The target was a NUDIX hydrolase from Chloroflexota.

Target sequence: MQIQNRKSKIVNRKSNCPYAVRAVLVDGKHILFIHHNCHDPGLFDKWTFPGGRLDPDEIDPLTALHREMREELSVEIEVLSELGVFYSRSGLDYTIFVARPLGPLGPLKSDEIREVAWLTPAEVYEWHLREKLQFGFEMNVVLAYLKQMKQ

Starting minibinder: MKSTADRVKERVAELFSDPEWQERADEILDLAEDMGVDVSAFLLMETQEEYDKLLIKALKEIEEKMDD

Modelled complex:
């Protein structure tokens, strides 16, 4: 079908199978952020939403989302809505959902997650200005969430 | 026909030139105005720092109204 090297385009991904999924996990006005135990120097000390890449045989982004919440946060979730697709600076596609926890967070996956923080939208914007956020699009995601809630 | 938020956006476009940042700020202003947050103080700001502080304040007011 396609004769392209791996560097040139994201067209190698299925249109309904994103690179990764992440959750805007909400509790009242607070949104959960995680601090990755990332070995990549560019991502050290950065915060973002919980979630991760789809497993090689996963074809349903919701299956991946539930799995990631169980693995990272030991929590079951209720998915409330989909915010859509957001792109990393390198063009990787992330499908982001709004969800709520169905109980307290359990043990964190300590080899991957250092800690969590519950942030209000104003705090997310403050952290964006201080360059503490991993992707840079996190405030755009929060704004999309707030627009959905206003409706 | 111009809302206060629209007048703020025009002033911001004259003062600053970062379109990606401005798009985000414009969304905050629109949301704030739609929810009844007073954005008129933005007409008096002169610096990026003042603008960022006002945006943070607007977000806090949006959050308070969503709790109601």
């Amino acid at each position: 079908m396609q004769i392209q090297n791996r560097k040139s385009k994201i067209v190698n991904r299925k249109s309904n199978c994103p690179y990764a999924v992440r959750a805007v996990l909400v509790d009242g006005k607070h949104i959960l952020f995680i601090h990755h135990n990332c070995h990549d120097p560019g991502l050290f000390d950065k915060w973002t939403f919980p979630g991760g890449r789809l497993d090689p045989d996963e074809i349903d982004p919701l299956t991946a989302l539930h799995r990631e919440m169980r693995e990272e946060l030991s929590v079951e979730i209720e998915v409330l809505s989909e915010l859509g697709v957001f792109y990393s600076r390198s063009g990787l596609d992330y499908t982001i959902f709004v969800a709520r926890p169905l109980g307290p967070l359990g043990p964190l996956k300590s080899d991957e997650i250092r800690e969590v923080a519950w942030l209000t939208p104003a705090e997310v914007y403050e952290w964006h200005l201080r360059e503490k956020l991993q992707f840079g699009f996190e405030m755009n995601v929060v704004l999309a969430y707030l627009k959905q809630m206003k409706q | 026909m111009k809302s206060t938020a629209d007048r703020v956006k025009e002033r911001v476009a004259e003062l600053f030139s970062d379109p990606e940042w401005q798009e985000r700020a414009d969304e905050i202003l629109d949301l704030a105005e739609d929810m009844g947050v007073d954005v008129s103080a933005f007409l008096l700001m002169e610096t990026q720092e003042e603008y960022d502080k006002l945006l943070i304040k607007a977000l806090k007011e949006i959050e308070e109204k969503m709790d109601d």

All structures and outcomes here were computed by structure prediction, and none was measured in an assay.

Predicted binding after D67->W was much stronger. The aspartate, on the binder's fourth helix, had only grazed target K29. Tryptophan lay against target G28, K29, Y145, L146 and M149 and donated a hydrogen bond to the G28 backbone. Its large ring probably covered a mostly nonpolar patch that aspartate had left unused. This variant became the reference.

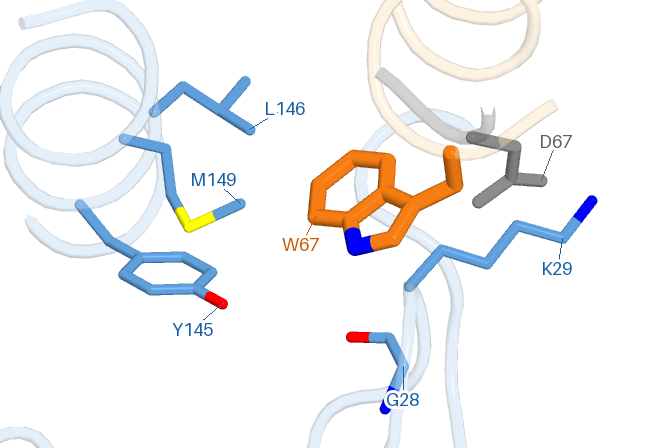
D67->W beside target G28, K29, Y145, L146 and M149, with the old side chain in gray, the new one in orange and target residues in blue. In every panel, a dashed line is a polar contact in that particular model; the text goes by what most predictions agree on, which may be fewer bonds.

Introduced into the fourth helix, L59->F severely compromised the predicted affinity. Leucine had nestled against target A122, Y125 and M139, and phenylalanine reached P121 and L146 as well. However, binder W21 lost its hydrogen bond to target Y125, and binder R24 and D52 each lost packing. The ring may have been too bulky to fit without disturbing its neighbors, and L59 stayed.

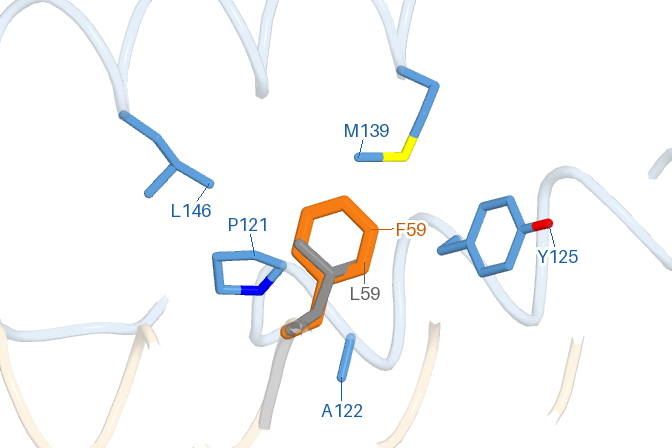
L59->F among target P121, A122, Y125, M139 and L146.

W67->Q yielded a far looser binder in the model. Glutamine merely brushed target K29, giving up the G28 hydrogen bond and the contacts with Y145, L146 and M149. Although it can donate hydrogen bonds, it lacks the broad ring that seemed to hold this end of the helix down.

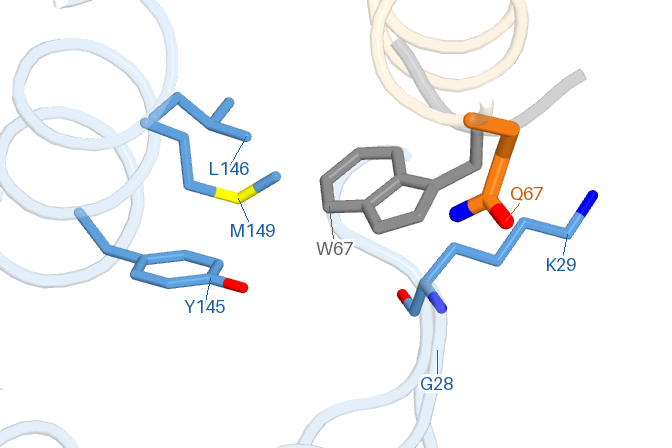
W67->Q near target G28, K29, Y145, L146 and M149.

With E63->K, predicted binding deteriorated sharply. The glutamate, also on the fourth helix, had rested against target P121 and hydrogen-bonded to the A122 backbone. The lysine variant could not be placed reliably on the target. Lysine cannot accept a hydrogen bond from a backbone NH, which may explain the loss.

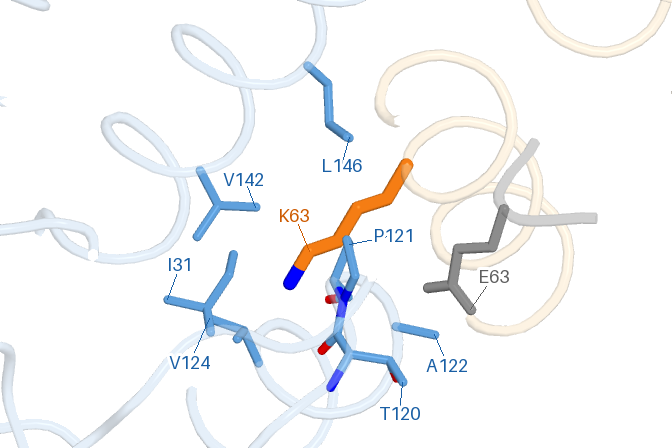
E63->K laid onto the reference's pose, near target T120, P121, A122 and L146.

Binding after L59->R was predicted to be much weaker. The model found no dependable arrangement of the complex, so no new contacts could be read. A long, charged side chain was probably ill suited to the largely nonpolar space that leucine had filled between target A122, Y125 and M139.

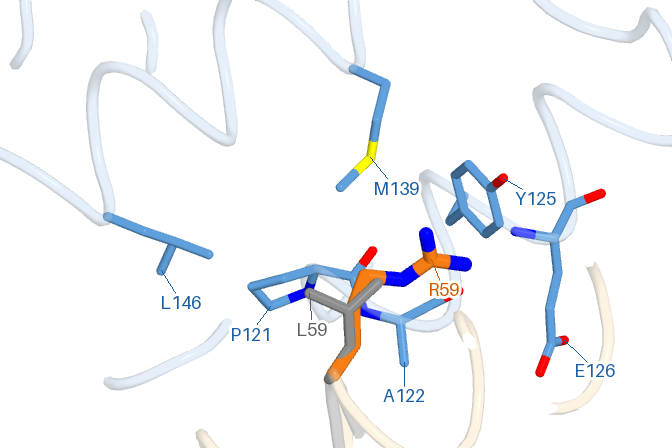
L59->R laid onto the reference's pose, near target A122, Y125, E126 and M139.

On the binder's second helix, R24->H improved the predicted affinity. Histidine kept arginine's hydrogen bond to target H128 and its contacts with H128, M139, N140 and L143, and added a hydrogen bond to N140. Binder E27 and I28 gained packing against target L143 and Y125, respectively, though binder W21 and D52 lost their hydrogen bonds to Y125. The compact ring may have let this helix sit closer. The variant became the new reference.

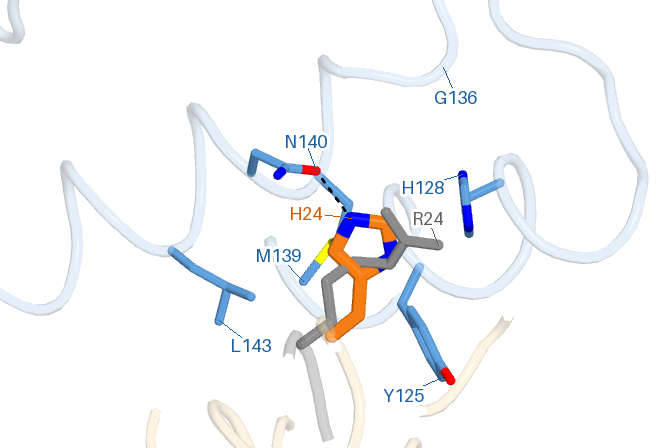
R24->H beside target H128, M139, N140 and L143.

I28->S, one turn along that helix, yielded a looser binder by prediction. Isoleucine had bridged target Y125 and L143, whereas serine scarcely reached L143. Binder H24 also lost its hydrogen bond to target H128, and binder E27 its salt bridge to K147. New contacts from binder D52 and I56 to Y125 apparently could not make up for the missing hydrophobic bulk.

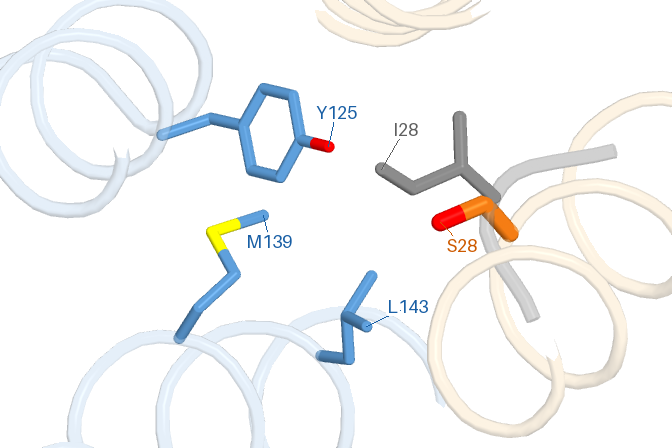
I28->S near target Y125, M139 and L143.

When W67->Q was applied to the reference now carrying H24, computed binding deteriorated greatly. Without the tryptophan spanning target G28, K29, Y145, L146 and M149, the model could not settle on a complex. The gain at binder position 24 evidently did not cover for that loss.

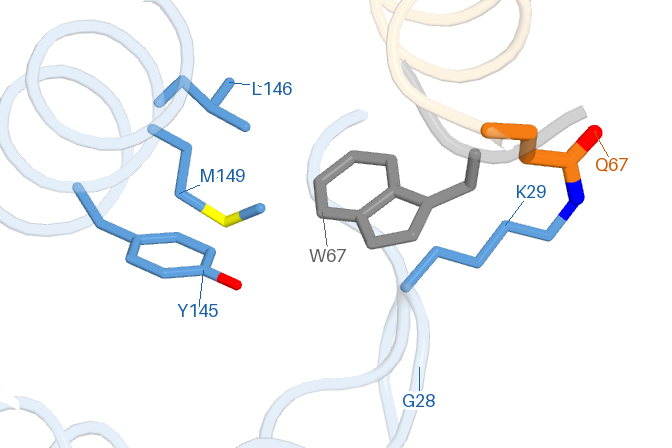
W67->Q in the binder carrying H24, near target G28, K29, Y145, L146 and M149.

Modelled binding after L59->S was much weaker, and the binder's placement became uncertain. Serine is small and polar, and would probably have left a gap against target A122, Y125 and M139. Together with phenylalanine and arginine, it suggested that this site needed both leucine's size and its hydrophobicity.

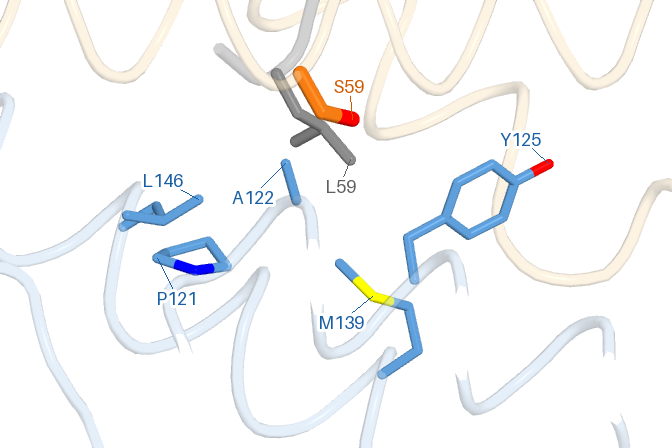
L59->S among target P121, A122, Y125, M139 and L146.

Introducing E63->D badly compromised the expected affinity. Aspartate kept the charge but, being one carbon shorter, lost the hydrogen bond to the target A122 backbone and hardly met P121. Binder W67 also lost its hydrogen bond to target G28 and its contacts with Y145 and L146. Glutamate's reach thus appeared to help seat the tryptophan a turn away.

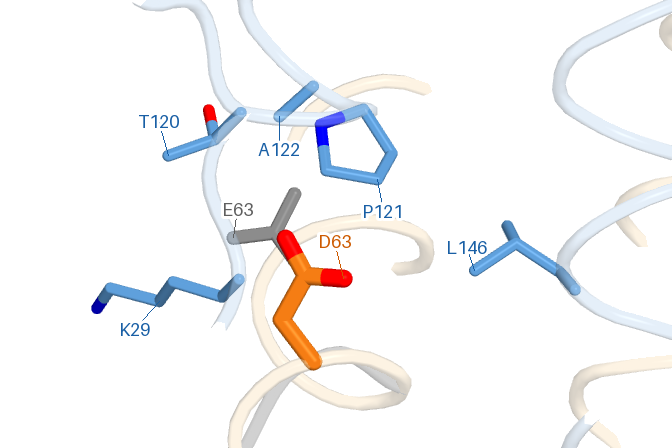
E63->D near target K29, T120, P121 and A122.

E63->L yielded a far looser predicted binder, with no trustworthy model of the complex. Leucine might have replaced glutamate's nonpolar contact with target P121, but it had no way to hydrogen-bond to the A122 backbone. Packing alone seemed insufficient here.

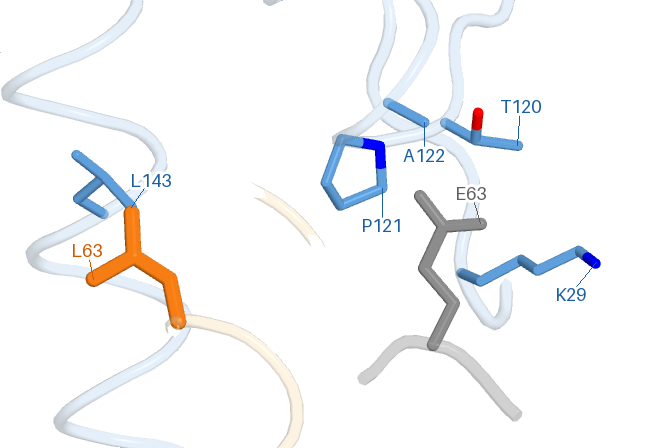
E63->L laid onto the reference's pose, near target K29, T120, P121 and A122.

With L31->I, on the second helix, predicted binding improved. Leucine had touched target L146 and K150, while isoleucine lay along K147 and K150. Binder W21 regained its hydrogen bond to target Y125 and binder I56 gained contact with the same ring, although binder H24 lost some packing against N140. The different branching may have adjusted how the helices sat. This variant took over as the reference.

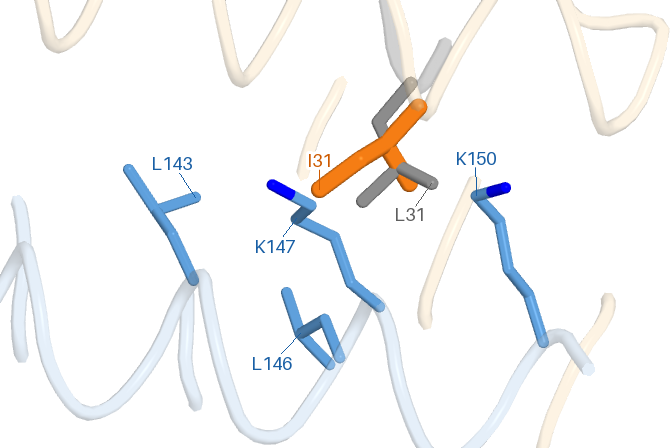
L31->I beside target L143, L146, K147 and K150.

Binding after I31->Q was predicted to be about the same. Glutamine kept the contact with target K147 and hydrogen-bonded to the L143 backbone, while both it and binder D34 lost packing against K150. The new bond plausibly offset that loss, so the position tolerated a polar side chain. The reference kept I31.

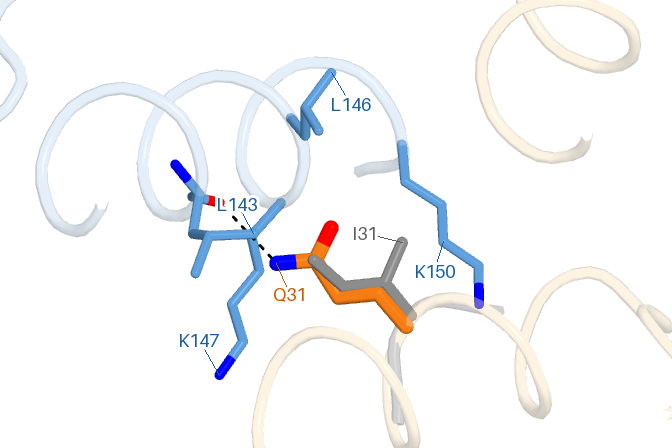
I31->Q beside target L143, L146, K147 and K150.

Introduced into the second helix, E23->R roughly conserved the computed affinity. Glutamate had only skimmed target N140, and arginine made no lasting contact, though binder E27 gained packing against target K147. Reversing the charge probably mattered little so far out on the rim, and the change was not kept.

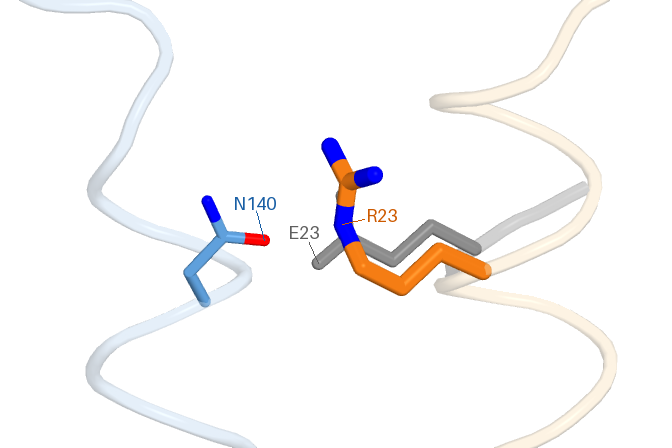
E23->R near target N140.

W67->A yielded a much looser binder in the prediction, and the complex could no longer be modelled with confidence. A methyl group could neither reach across to target Y145, L146 and M149 nor donate a hydrogen bond to G28. Like glutamine, alanine pointed to the tryptophan ring as an anchor.

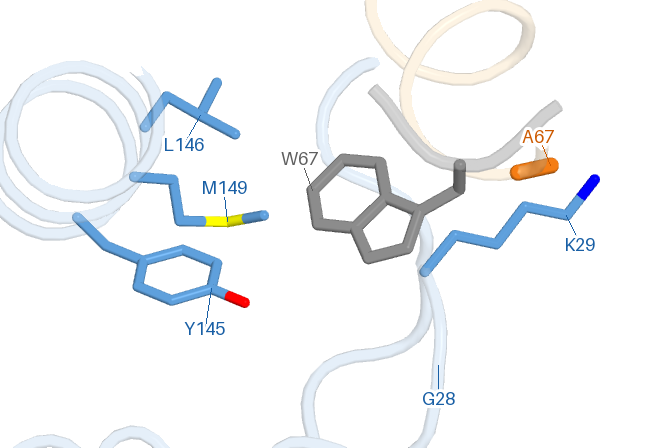
W67->A near target G28, K29, Y145, L146 and M149.

With L55->A, on the fourth helix, modelled binding deteriorated. Alanine still touched target Y125, as leucine had, but binder W21 lost its hydrogen bond to that tyrosine and binder I28 lost its contact with it. Binder M35 also left target K150, while binder I31 gained L146. Leucine may have braced the side chains around Y125.

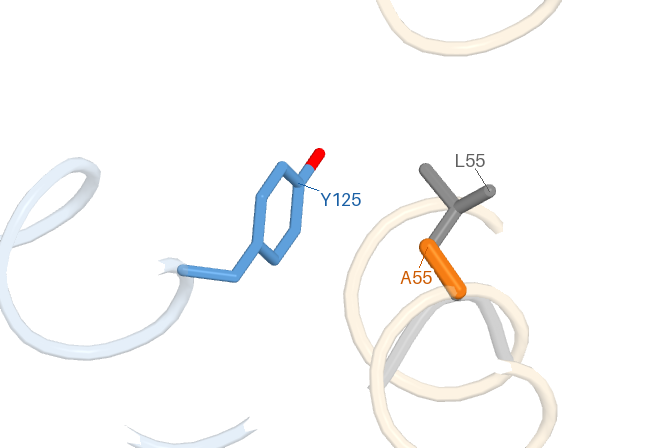
L55->A beside target Y125.

Predicted binding after D52->E, a turn earlier on that helix, was weaker. Glutamate kept the contact with target L129 but lost aspartate's hydrogen bond to Y125. Binder W21 lost its bond to Y125 too, and a new one from binder E20 to target H128 did not compensate. The extra carbon probably carried the carboxylate out of position.

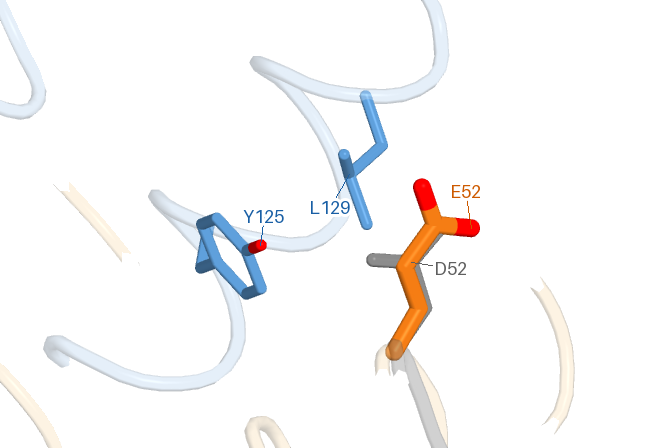
D52->E beside target Y125 and L129.

Introduced into the reference, E63->N greatly compromised the predicted affinity. Asparagine still touched target P121, but it met K29 and hydrogen-bonded to that residue's backbone instead of A122's. As with aspartate, binder W67 lost its bond to target G28 and its contacts with Y145 and L146. A hydrogen bond to a different partner seemed to be no substitute.

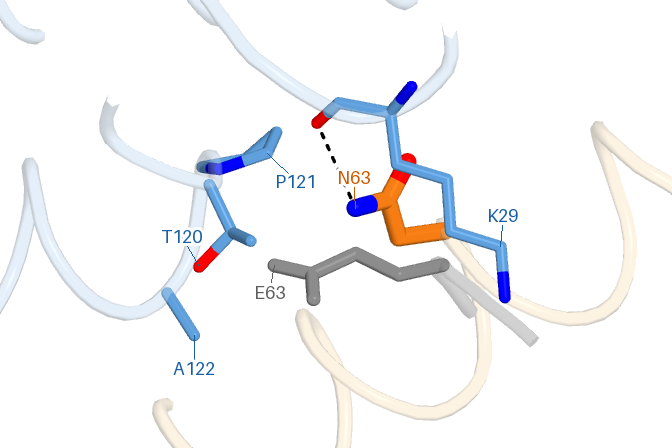
E63->N near target K29, T120, P121 and A122.

L55->I yielded a looser binder by computation. Isoleucine still met target Y125, and binder W21 gained contact with target L129. As with alanine, however, W21 lost its hydrogen bond to Y125 and binder I28 lost contact with the ring. Since isoleucine matches leucine in size, shape appeared to matter as well as bulk.

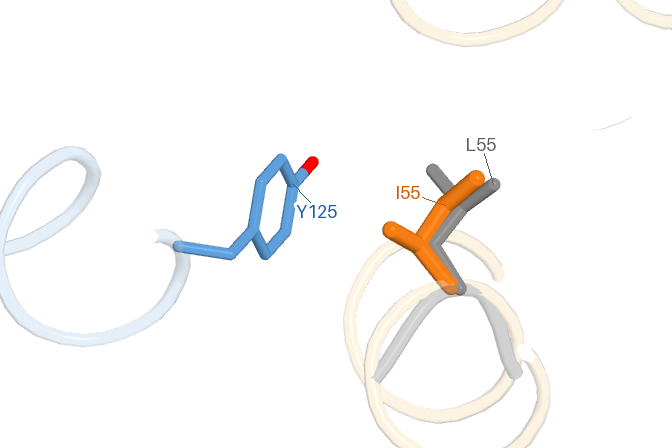
L55->I beside target Y125.

The best design carried R24->H, L31->I and D67->W. It had a confidently modelled interface and was predicted to bind far more strongly than the starting binder.

Best design: MKSTADRVKERVAELFSDPEWQEHADEILDIAEDMGVDVSAFLLMETQEEYDKLLIKALKEIEEKMWD

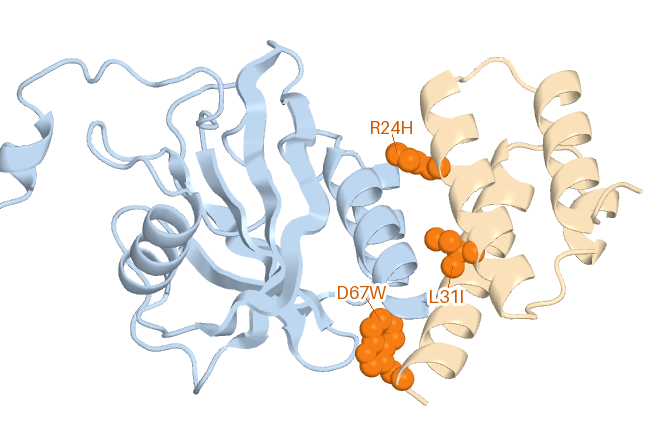
The whole final complex, with the target in pale blue, the binder in pale orange and the side chains that differ from the start as orange spheres.

The predictions favored a binder anchored by three positions on its fourth helix, where every replacement for the preferred residue was very costly. Position 67 called for tryptophan, covering target Y145, L146 and M149 and bonding to the G28 backbone. Position 63 called for glutamate, able to reach and accept a hydrogen bond from the target A122 backbone, which shorter, positive or nonpolar side chains did not replace. Position 59 called for leucine against target A122, Y125 and M139, and disfavored aromatic, charged or small polar residues.

Around target Y125, the predictions favored hydrophobic bulk at binder position 28, leucine over alanine or isoleucine at 55, and aspartate over glutamate at 52. Histidine was preferred to arginine at binder position 24, bonding to target H128 and N140. There was more freedom at 31, where isoleucine did better than leucine and glutamine about matched isoleucine, and at 23, which accepted either charge. The main changes to avoid were those that unseated binder W67, broke the bond to the target A122 backbone or altered the fit at binder position 59, even when they added contacts elsewhere.